The binder covers a patch of helical surface on a bacterial four helix bundle protein, where a few hydrophobic side chains lie among charged and polar ones. It is a nanobody (VHH), numbered here sequentially along the chain rather than by an antibody scheme. All the structures and binding outcomes below are computational estimates, and none has been measured.

Target sequence: MQNNNSKEKIELKRRAYIYALDIINFIDSLDRKDFSIEIISKQLLRSATSIGANIIEAQAGSTKKDFTNFFSYALKSANESKFWLGLLRDSHKADGNKANQLLQETKELSNILGSSILTLKGKRKF

Starting nanobody: QVQLQESGGGLVQAGGSLRLSCAASEHTSSTNVGGWFRQAPGKEREFVAAIRKIDGSTYYADSVKGRFTISRDNAKRTQYLQMSSLKPEDTAVYYCAAKVLSIFSREPEHYDYWGQGTQVTVSS

This is the structural model for those sequences.
């Protein structure tokens, strides 16, 4: 019971990893011969997989500042991923239902990251 | 495209148990979440339980927590719903479902494959 932050960190890392796998599967389902899909997919793959990569890097950091910086990079990557997913959905180049599921998960990841960053900077109590 | 097949439904007394099975064809091998839904007469289809292949995590509707257990045998491509402490309100057609994305969802429209359904009747 005493280590709720450790449970949340474990869940966040796993959640971001599963999300990255879903992003890969989503991109693999798209028509890669479509020029816009090819370009946007590359950007989405990079930004979406960077979320989990930066969460892992934060855990390897030895200072609170390093931890906060990596979480901030993860948050930026999450916000960028929302943009690429939105473009694929609204241009009708991807399954809208699956894009919406991924957008909702991206929002939840970004909310967790944003909340964590505020706590680390001392701008949020309990 | 029927690629999931339920079995194990039937008539059972209140307080009893049943185990539902859902056999999946190899054509659903790209799915990452298996689920169970149910539909009582005159009601909308409602979420019961889900299991994720990659890590075995489970997710349950509040109405069945502690009474139902979802599980999976990967070698047999079969998922199960163990139902215990059955109540008359559990009476419904039970549907096996599967989805490609690994994100858990309670929404039927998020599931990509569906079985034909099996009737469960709980008598008082």
């Amino acid at each position: 019971m005493q280590n709720n932050n450790s449970k949340e960190k474990i869940e966040l890392k796993r959640r971001a990893y599963i999300y990255a796998l879903d992003i890969i599967n989503f991109i693999d389902s798209l028509d890669r011969k479509d020029f816009s899909i090819e370009i946007i997919s590359k950007q989405l793959l990079r930004s979406a997989t960077s979320i989990g990569a930066n969460i892992i890097e934060a855990q390897a950091g030895s200072t609170k500042k390093d931890f906060t910086n990596f979480f901030s990079y993860a948050l930026k990557s999450a916000n960028e991923s929302k943009f690429w997913l939105g473009l694929l959905r609204d241009s009708h180049k991807a399954d809208g239902n699956k894009a919406n599921q991924l957008l909702q998960e991206t929002k939840e990841l970004s909310n967790i990251l944003g909340s964590s960053i505020l706590t680390l900077k001392g701008k949020r109590k309990f | 495209q029927v690629q999931l097949q339920e079995s194990g439904g039937g008539l059972v007394q209140a307080g009893g148990s049943l185990r539902l099975s859902c056999a999946a064809s190899e054509h659903t091998s790209s799915t990452n979440v298996g689920g169970w839904f149910r539909q009582a007469p005159g009601k909308e289809r409602e979420f019961v339980a889900a299991i994720r292949k990659i890590d075995g995590s489970t997710y349950y509707a509040d109405s069945v927590k502690g009474r139902f257990t979802i599980s999976r045998d990967n070698a047999k491509r079969t998922q199960y719903l163990q139902m215990s402490s059955l109540k008359p309100e559990d009476t419904a057609v039970y549907y096996c479902a599967a989805k490609v994305l690994s994100i858990f969802s309670r929404e039927p429209e998020h599931y990509d494959y569906w079985g034909q359904g099996t009737q469960v009747t709980v008598s008082s």

At the start, the binder's CDR2 lies against target R14 and I18, while its CDR3 reaches target D22 and the stretch from N97 to E105. Each mutant is built on the incumbent, meaning the best design so far, and is compared with it.

H to G at position 110, in CDR3, is predicted to weaken binding, so the starting design stays. The histidine packs against target Q101. Glycine makes a backbone hydrogen bond to that residue but has no side chain to cover it, and binder I103 loses its packing there too. The new bond apparently cannot make up for the lost surface.

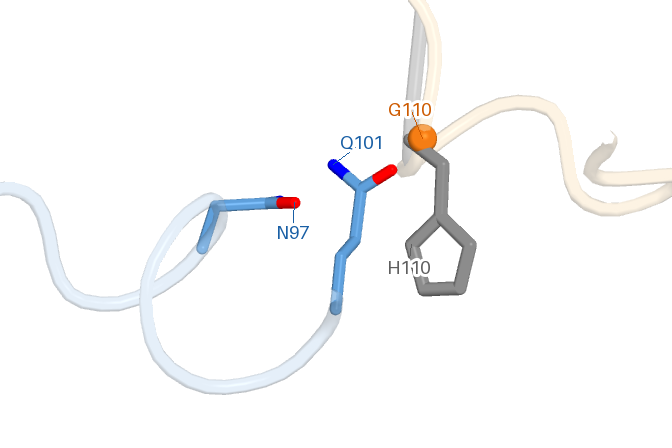
H to G at position 110 near target N97 and Q101, with the old binder laid onto the new pose, the old side chain in gray, the new residue in orange and target residues in blue. Dashes in these pictures mark polar contacts in a single prediction; a bond that most other predictions lack is treated as absent in the text.

S to L at position 102, also in CDR3, is predicted to strengthen binding, and this mutant becomes the incumbent. Serine hydrogen bonds to target D22 through both its side chain and its backbone. Leucine keeps the backbone bond and packs against target L21 and D22, while binder D55 adds packing on target R14. Covering a hydrophobic neighbor seems to be worth more than the hydroxyl's bond.

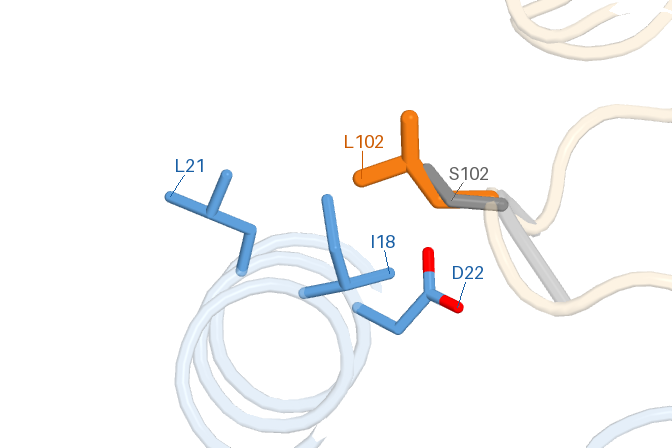
S to L at position 102, with target I18, L21 and D22.

With L to P at position 102, predicted binding weakens sharply and the leucine is retained. The mutant has no reliable pose to inspect. Proline lacks a backbone NH and restricts the loop's shape, so it plausibly disrupts the backbone bond to target D22.

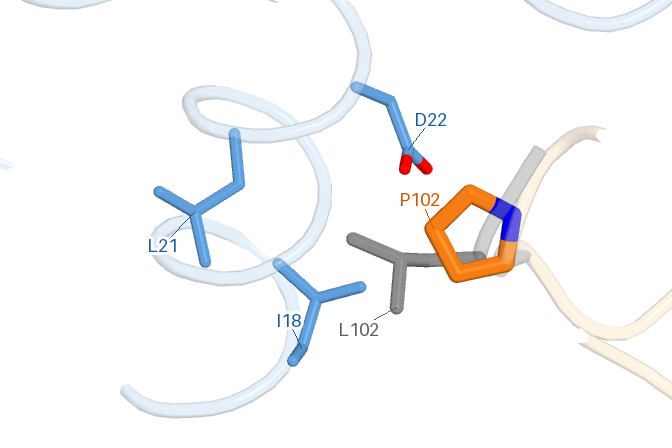
L to P at position 102, with target I18, L21 and D22.

E to K at position 107 leaves predicted binding about the same and is not carried forward. Neither side chain at this CDR3 position makes steady contact with the target, which probably explains why reversing the charge matters so little. Elsewhere, binder D55 stops packing on target R14.

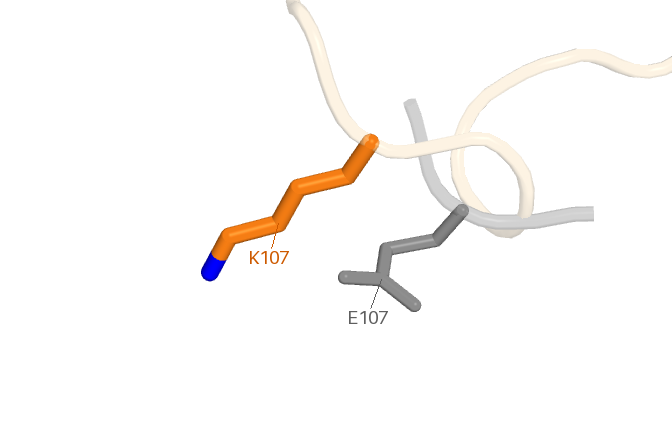
E to K at position 107, with no target residue close enough to be drawn.

The CDR3 mutation L to M at position 101 is predicted to strengthen binding and joins L102 in the incumbent. Both side chains pack against target D22, K98, Q101 and L102. Meanwhile, binder D55 loses its salt bridge and packing with target R14, and binder V100 comes away from target K98. The contacts do not explain the gain, though flexible, unbranched methionine may fit the same space more comfortably.

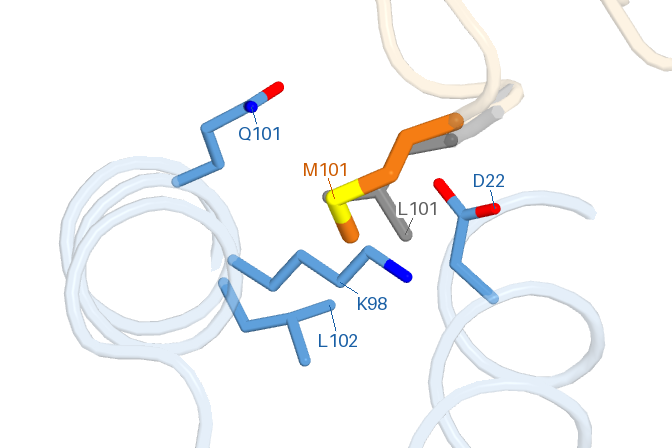
L to M at position 101, with target D22, K98, Q101 and L102.

I to V at position 103, in CDR3, makes little difference to predicted binding, so isoleucine stays. Valine keeps the backbone bond to target D22 and the packing on target D22, Q101 and E105, but no longer reaches target L102. Binder I54 and L102 gain packing on target I18, which may offset that loss.

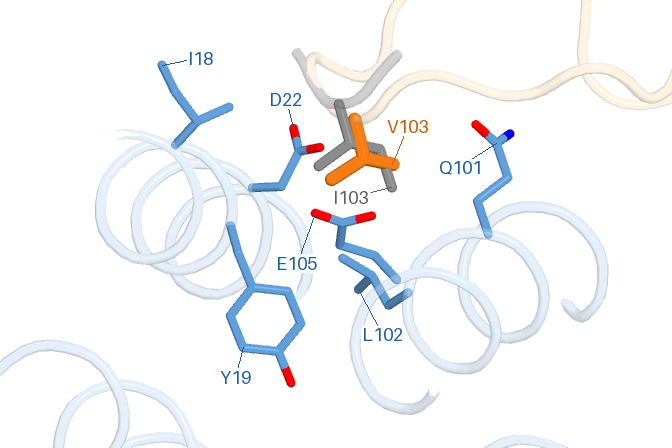
I to V at position 103, with target D22, Q101, L102 and E105 among the residues drawn.

Predicted binding is also essentially unchanged by E to V at position 109, and the incumbent stands. This CDR3 residue hydrogen bonds to target N97 through its backbone, which valine does just as glutamate does. The side chain appears to contribute little.

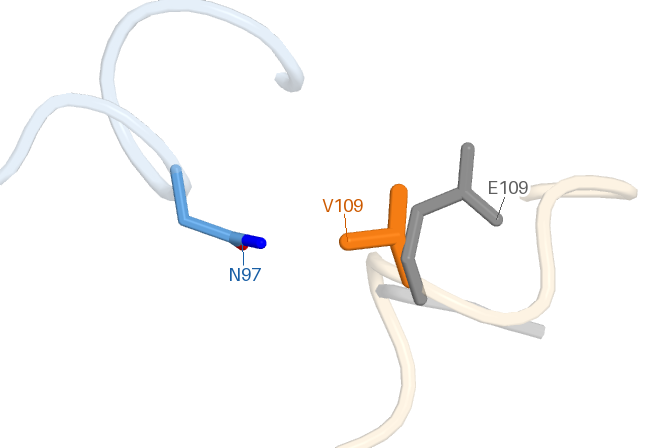
E to V at position 109, with target N97.

In CDR2, R to I at position 52 is predicted to weaken binding and is dropped. Both residues pack on target I18, but the mutant sits in a shifted pose, with binder I103 now touching I18 as well. Arginine's long side chain may help set the docking position in a way that a shorter, branched one cannot.

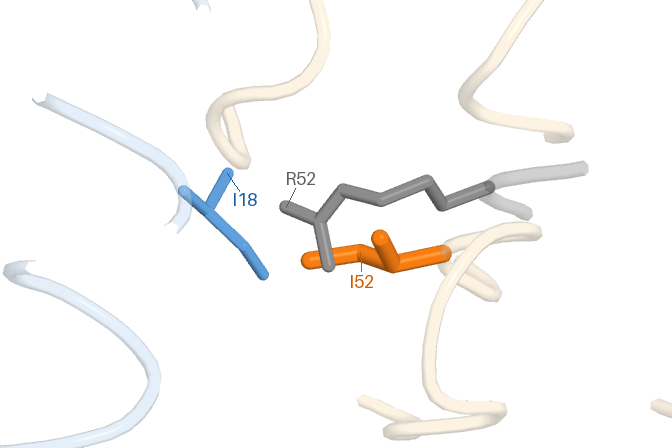
R to I at position 52, with target I18.

D to I at position 55, in the same loop, weakens predicted binding, so aspartate remains. In the incumbent it only grazes target R14 and I18. Isoleucine packs on I18, but binder E109 loses its backbone bond to target N97. That loss, or the removal of a negative charge near R14, may outweigh the new hydrophobic contact.

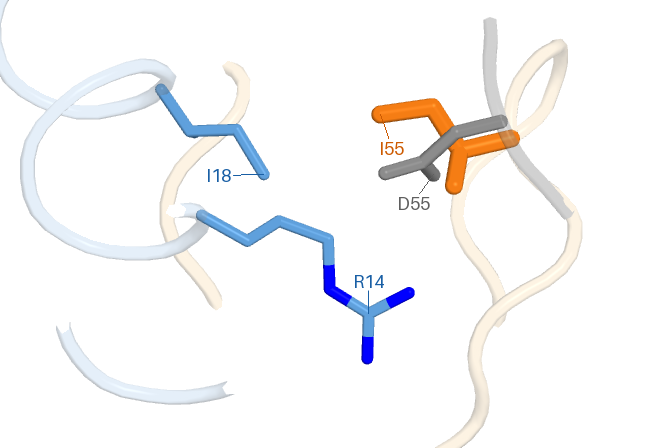
D to I at position 55, with target R14 and I18.

K to F at position 99, in CDR3, is predicted to weaken binding greatly, and the incumbent is kept. Lysine hydrogen bonds to target Q101, whereas the phenylalanine mutant cannot be placed on the target with confidence. A rigid ring with no hydrogen bond donor is probably a poor substitute for a flexible chain ending in an amine.

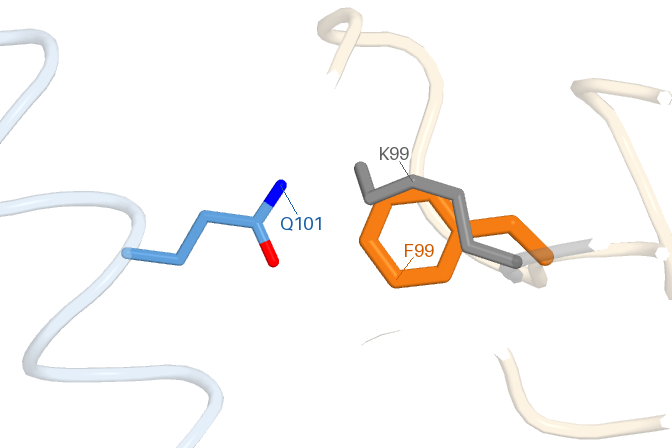
K to F at position 99, with target Q101.

For I to L at position 103, the prediction is weaker binding, and isoleucine again stays. Leucine preserves the backbone bond to target D22 and the packing on target L102 and E105, but no longer packs on D22 or Q101. A restored salt bridge between binder D55 and target R14 does not compensate. Since valine is tolerated, branching at the beta carbon, next to the backbone, seems to suit this site.

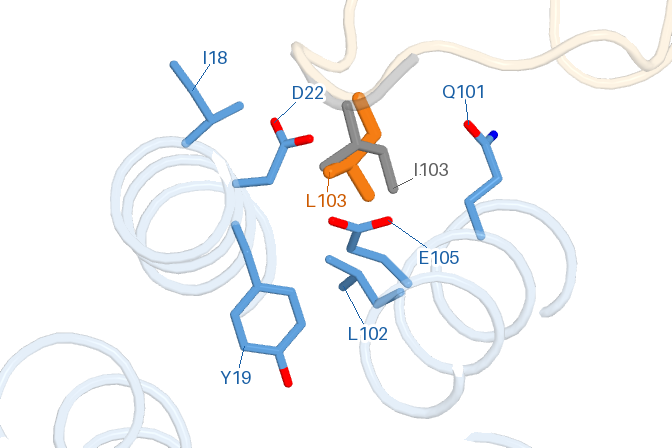
I to L at position 103, with target D22, Q101, L102 and E105 among the residues drawn.

L to V at position 102 is predicted to weaken binding severely and is discarded. Leucine's packing on target L21 and D22 and its backbone bond to D22 give way to an uncertain pose. Short length alone is an unlikely cause, because serine supports a pose here. Valine's beta branch may instead crowd the backbone where it meets D22.

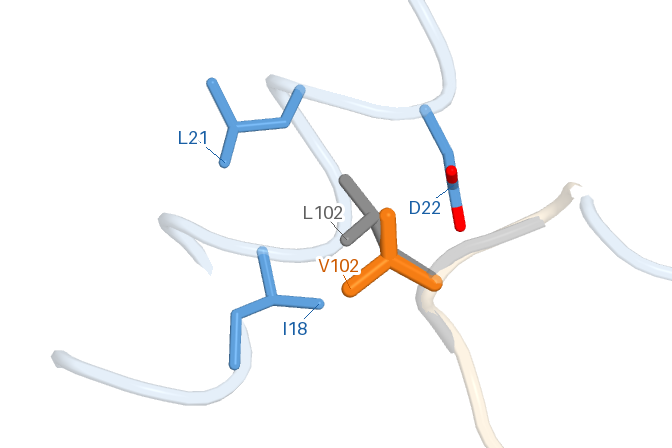
L to V at position 102, with target I18, L21 and D22.

K to Y at position 99 brings a large drop in predicted binding, so lysine is retained. Despite its hydroxyl, tyrosine does not reproduce the hydrogen bond to target Q101 and makes only glancing contact with it, while binder I103 picks up packing on target I18. Together with phenylalanine, this suggests that an aromatic ring cannot take over lysine's role.

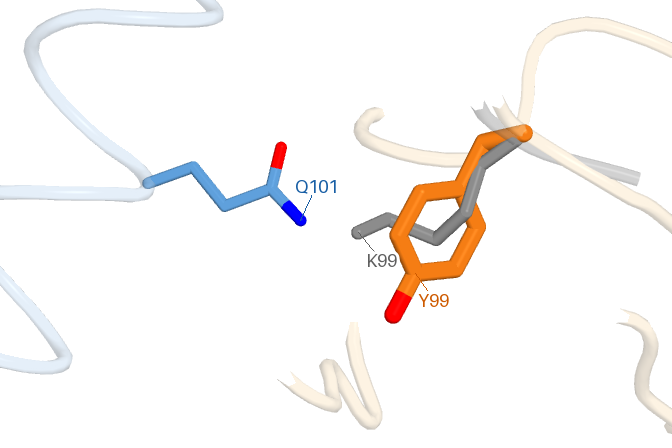
K to Y at position 99, with target Q101.

E to I at position 107 has no appreciable effect on predicted binding, and the incumbent is unchanged. Glutamate only brushes target Q104, and isoleucine makes no consistent contact. As with lysine, there seems to be little interaction here to lose.

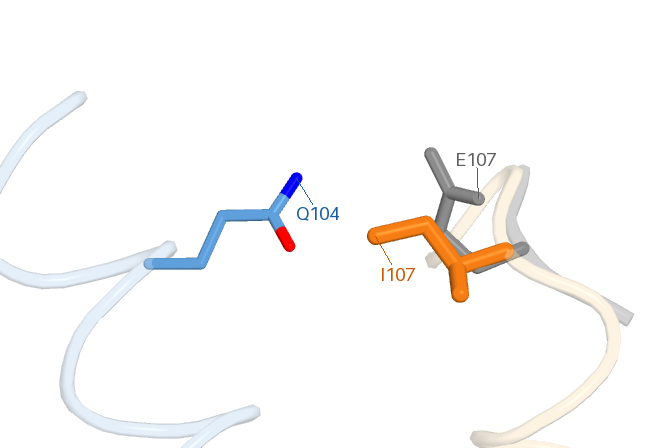
E to I at position 107, with target Q104.

H to F at position 110 is predicted to strengthen binding, making this mutant the incumbent. Histidine packs only on target Q101, while phenylalanine packs on both N100 and Q101 and adds a backbone bond to Q101. Binder E107 also gains a hydrogen bond to target Q104. Glycine makes the backbone bond too, so the ring's broader packing is the likelier advantage, as flat aromatic faces can sit well against amide side chains.

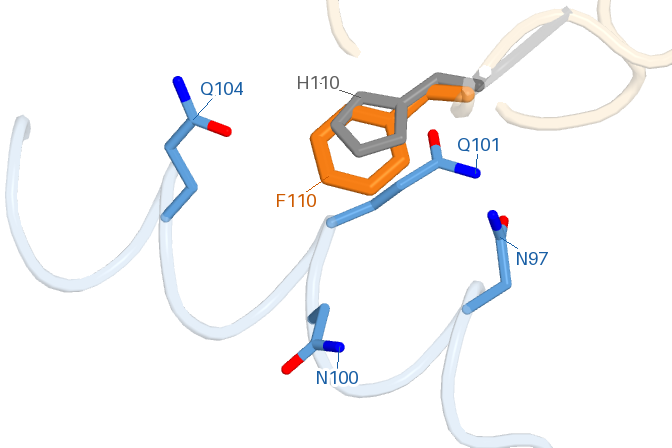
H to F at position 110, with target N97, N100, Q101 and Q104.

I to W at position 103 is predicted to weaken binding substantially and is not adopted. Tryptophan keeps the backbone bond to target D22 and the packing on Q101 and E105, trades packing on target L102 for Q104, and hydrogen bonds to Q101. Binder F110 also reaches Q104. However, the hydrogen bonds from binder K99 to target Q101, binder E107 to target Q104 and binder E109 to target N97 all disappear. The bulky ring probably displaces the rest of the loop.

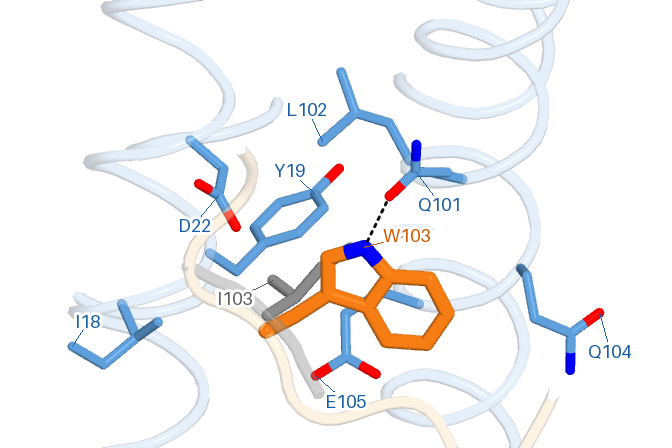
I to W at position 103, with target D22, Q101, L102, Q104 and E105 among the residues drawn.

The best design overall carries L to M at position 101, S to L at position 102 and H to F at position 110. Its modelled interface is confident, and it is predicted to bind far more strongly than the starting nanobody.

Final nanobody: QVQLQESGGGLVQAGGSLRLSCAASEHTSSTNVGGWFRQAPGKEREFVAAIRKIDGSTYYADSVKGRFTISRDNAKRTQYLQMSSLKPEDTAVYYCAAKVMLIFSREPEFYDYWGQGTQVTVSS

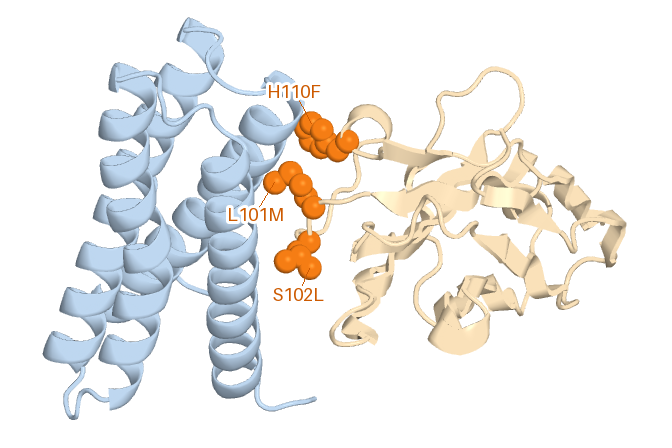
The whole final complex, with the target in pale blue, the binder in pale orange and the side chains that differ from the start as orange spheres.

For this target, the predictions favor a CDR3 that holds target D22 through the backbone of binder positions 102 and 103 and surrounds target Q101 with packing and hydrogen bonds. The preferred side chains are lysine at 99 to bond with Q101, flexible methionine at 101, leucine at 102 to cover target L21, a beta-branched isoleucine or valine at 103, and phenylalanine at 110 against target N100 and Q101. Binder 109 meets target N97 through its backbone, and both it and 107 tolerate the substitutions tried. Binder R106 forms a salt bridge with target E108, though its importance is untested.

The predictions argue against aromatic rings at binder position 99, proline or valine at 102, leucine or tryptophan at 103, and glycine at 110. In CDR2, they favor keeping R52, which packs on target I18, and D55 over isoleucine at either position. Added hydrophobic surface seems to help only where it fits without disturbing the docking position or the hydrogen bonds that hold CDR3 in place.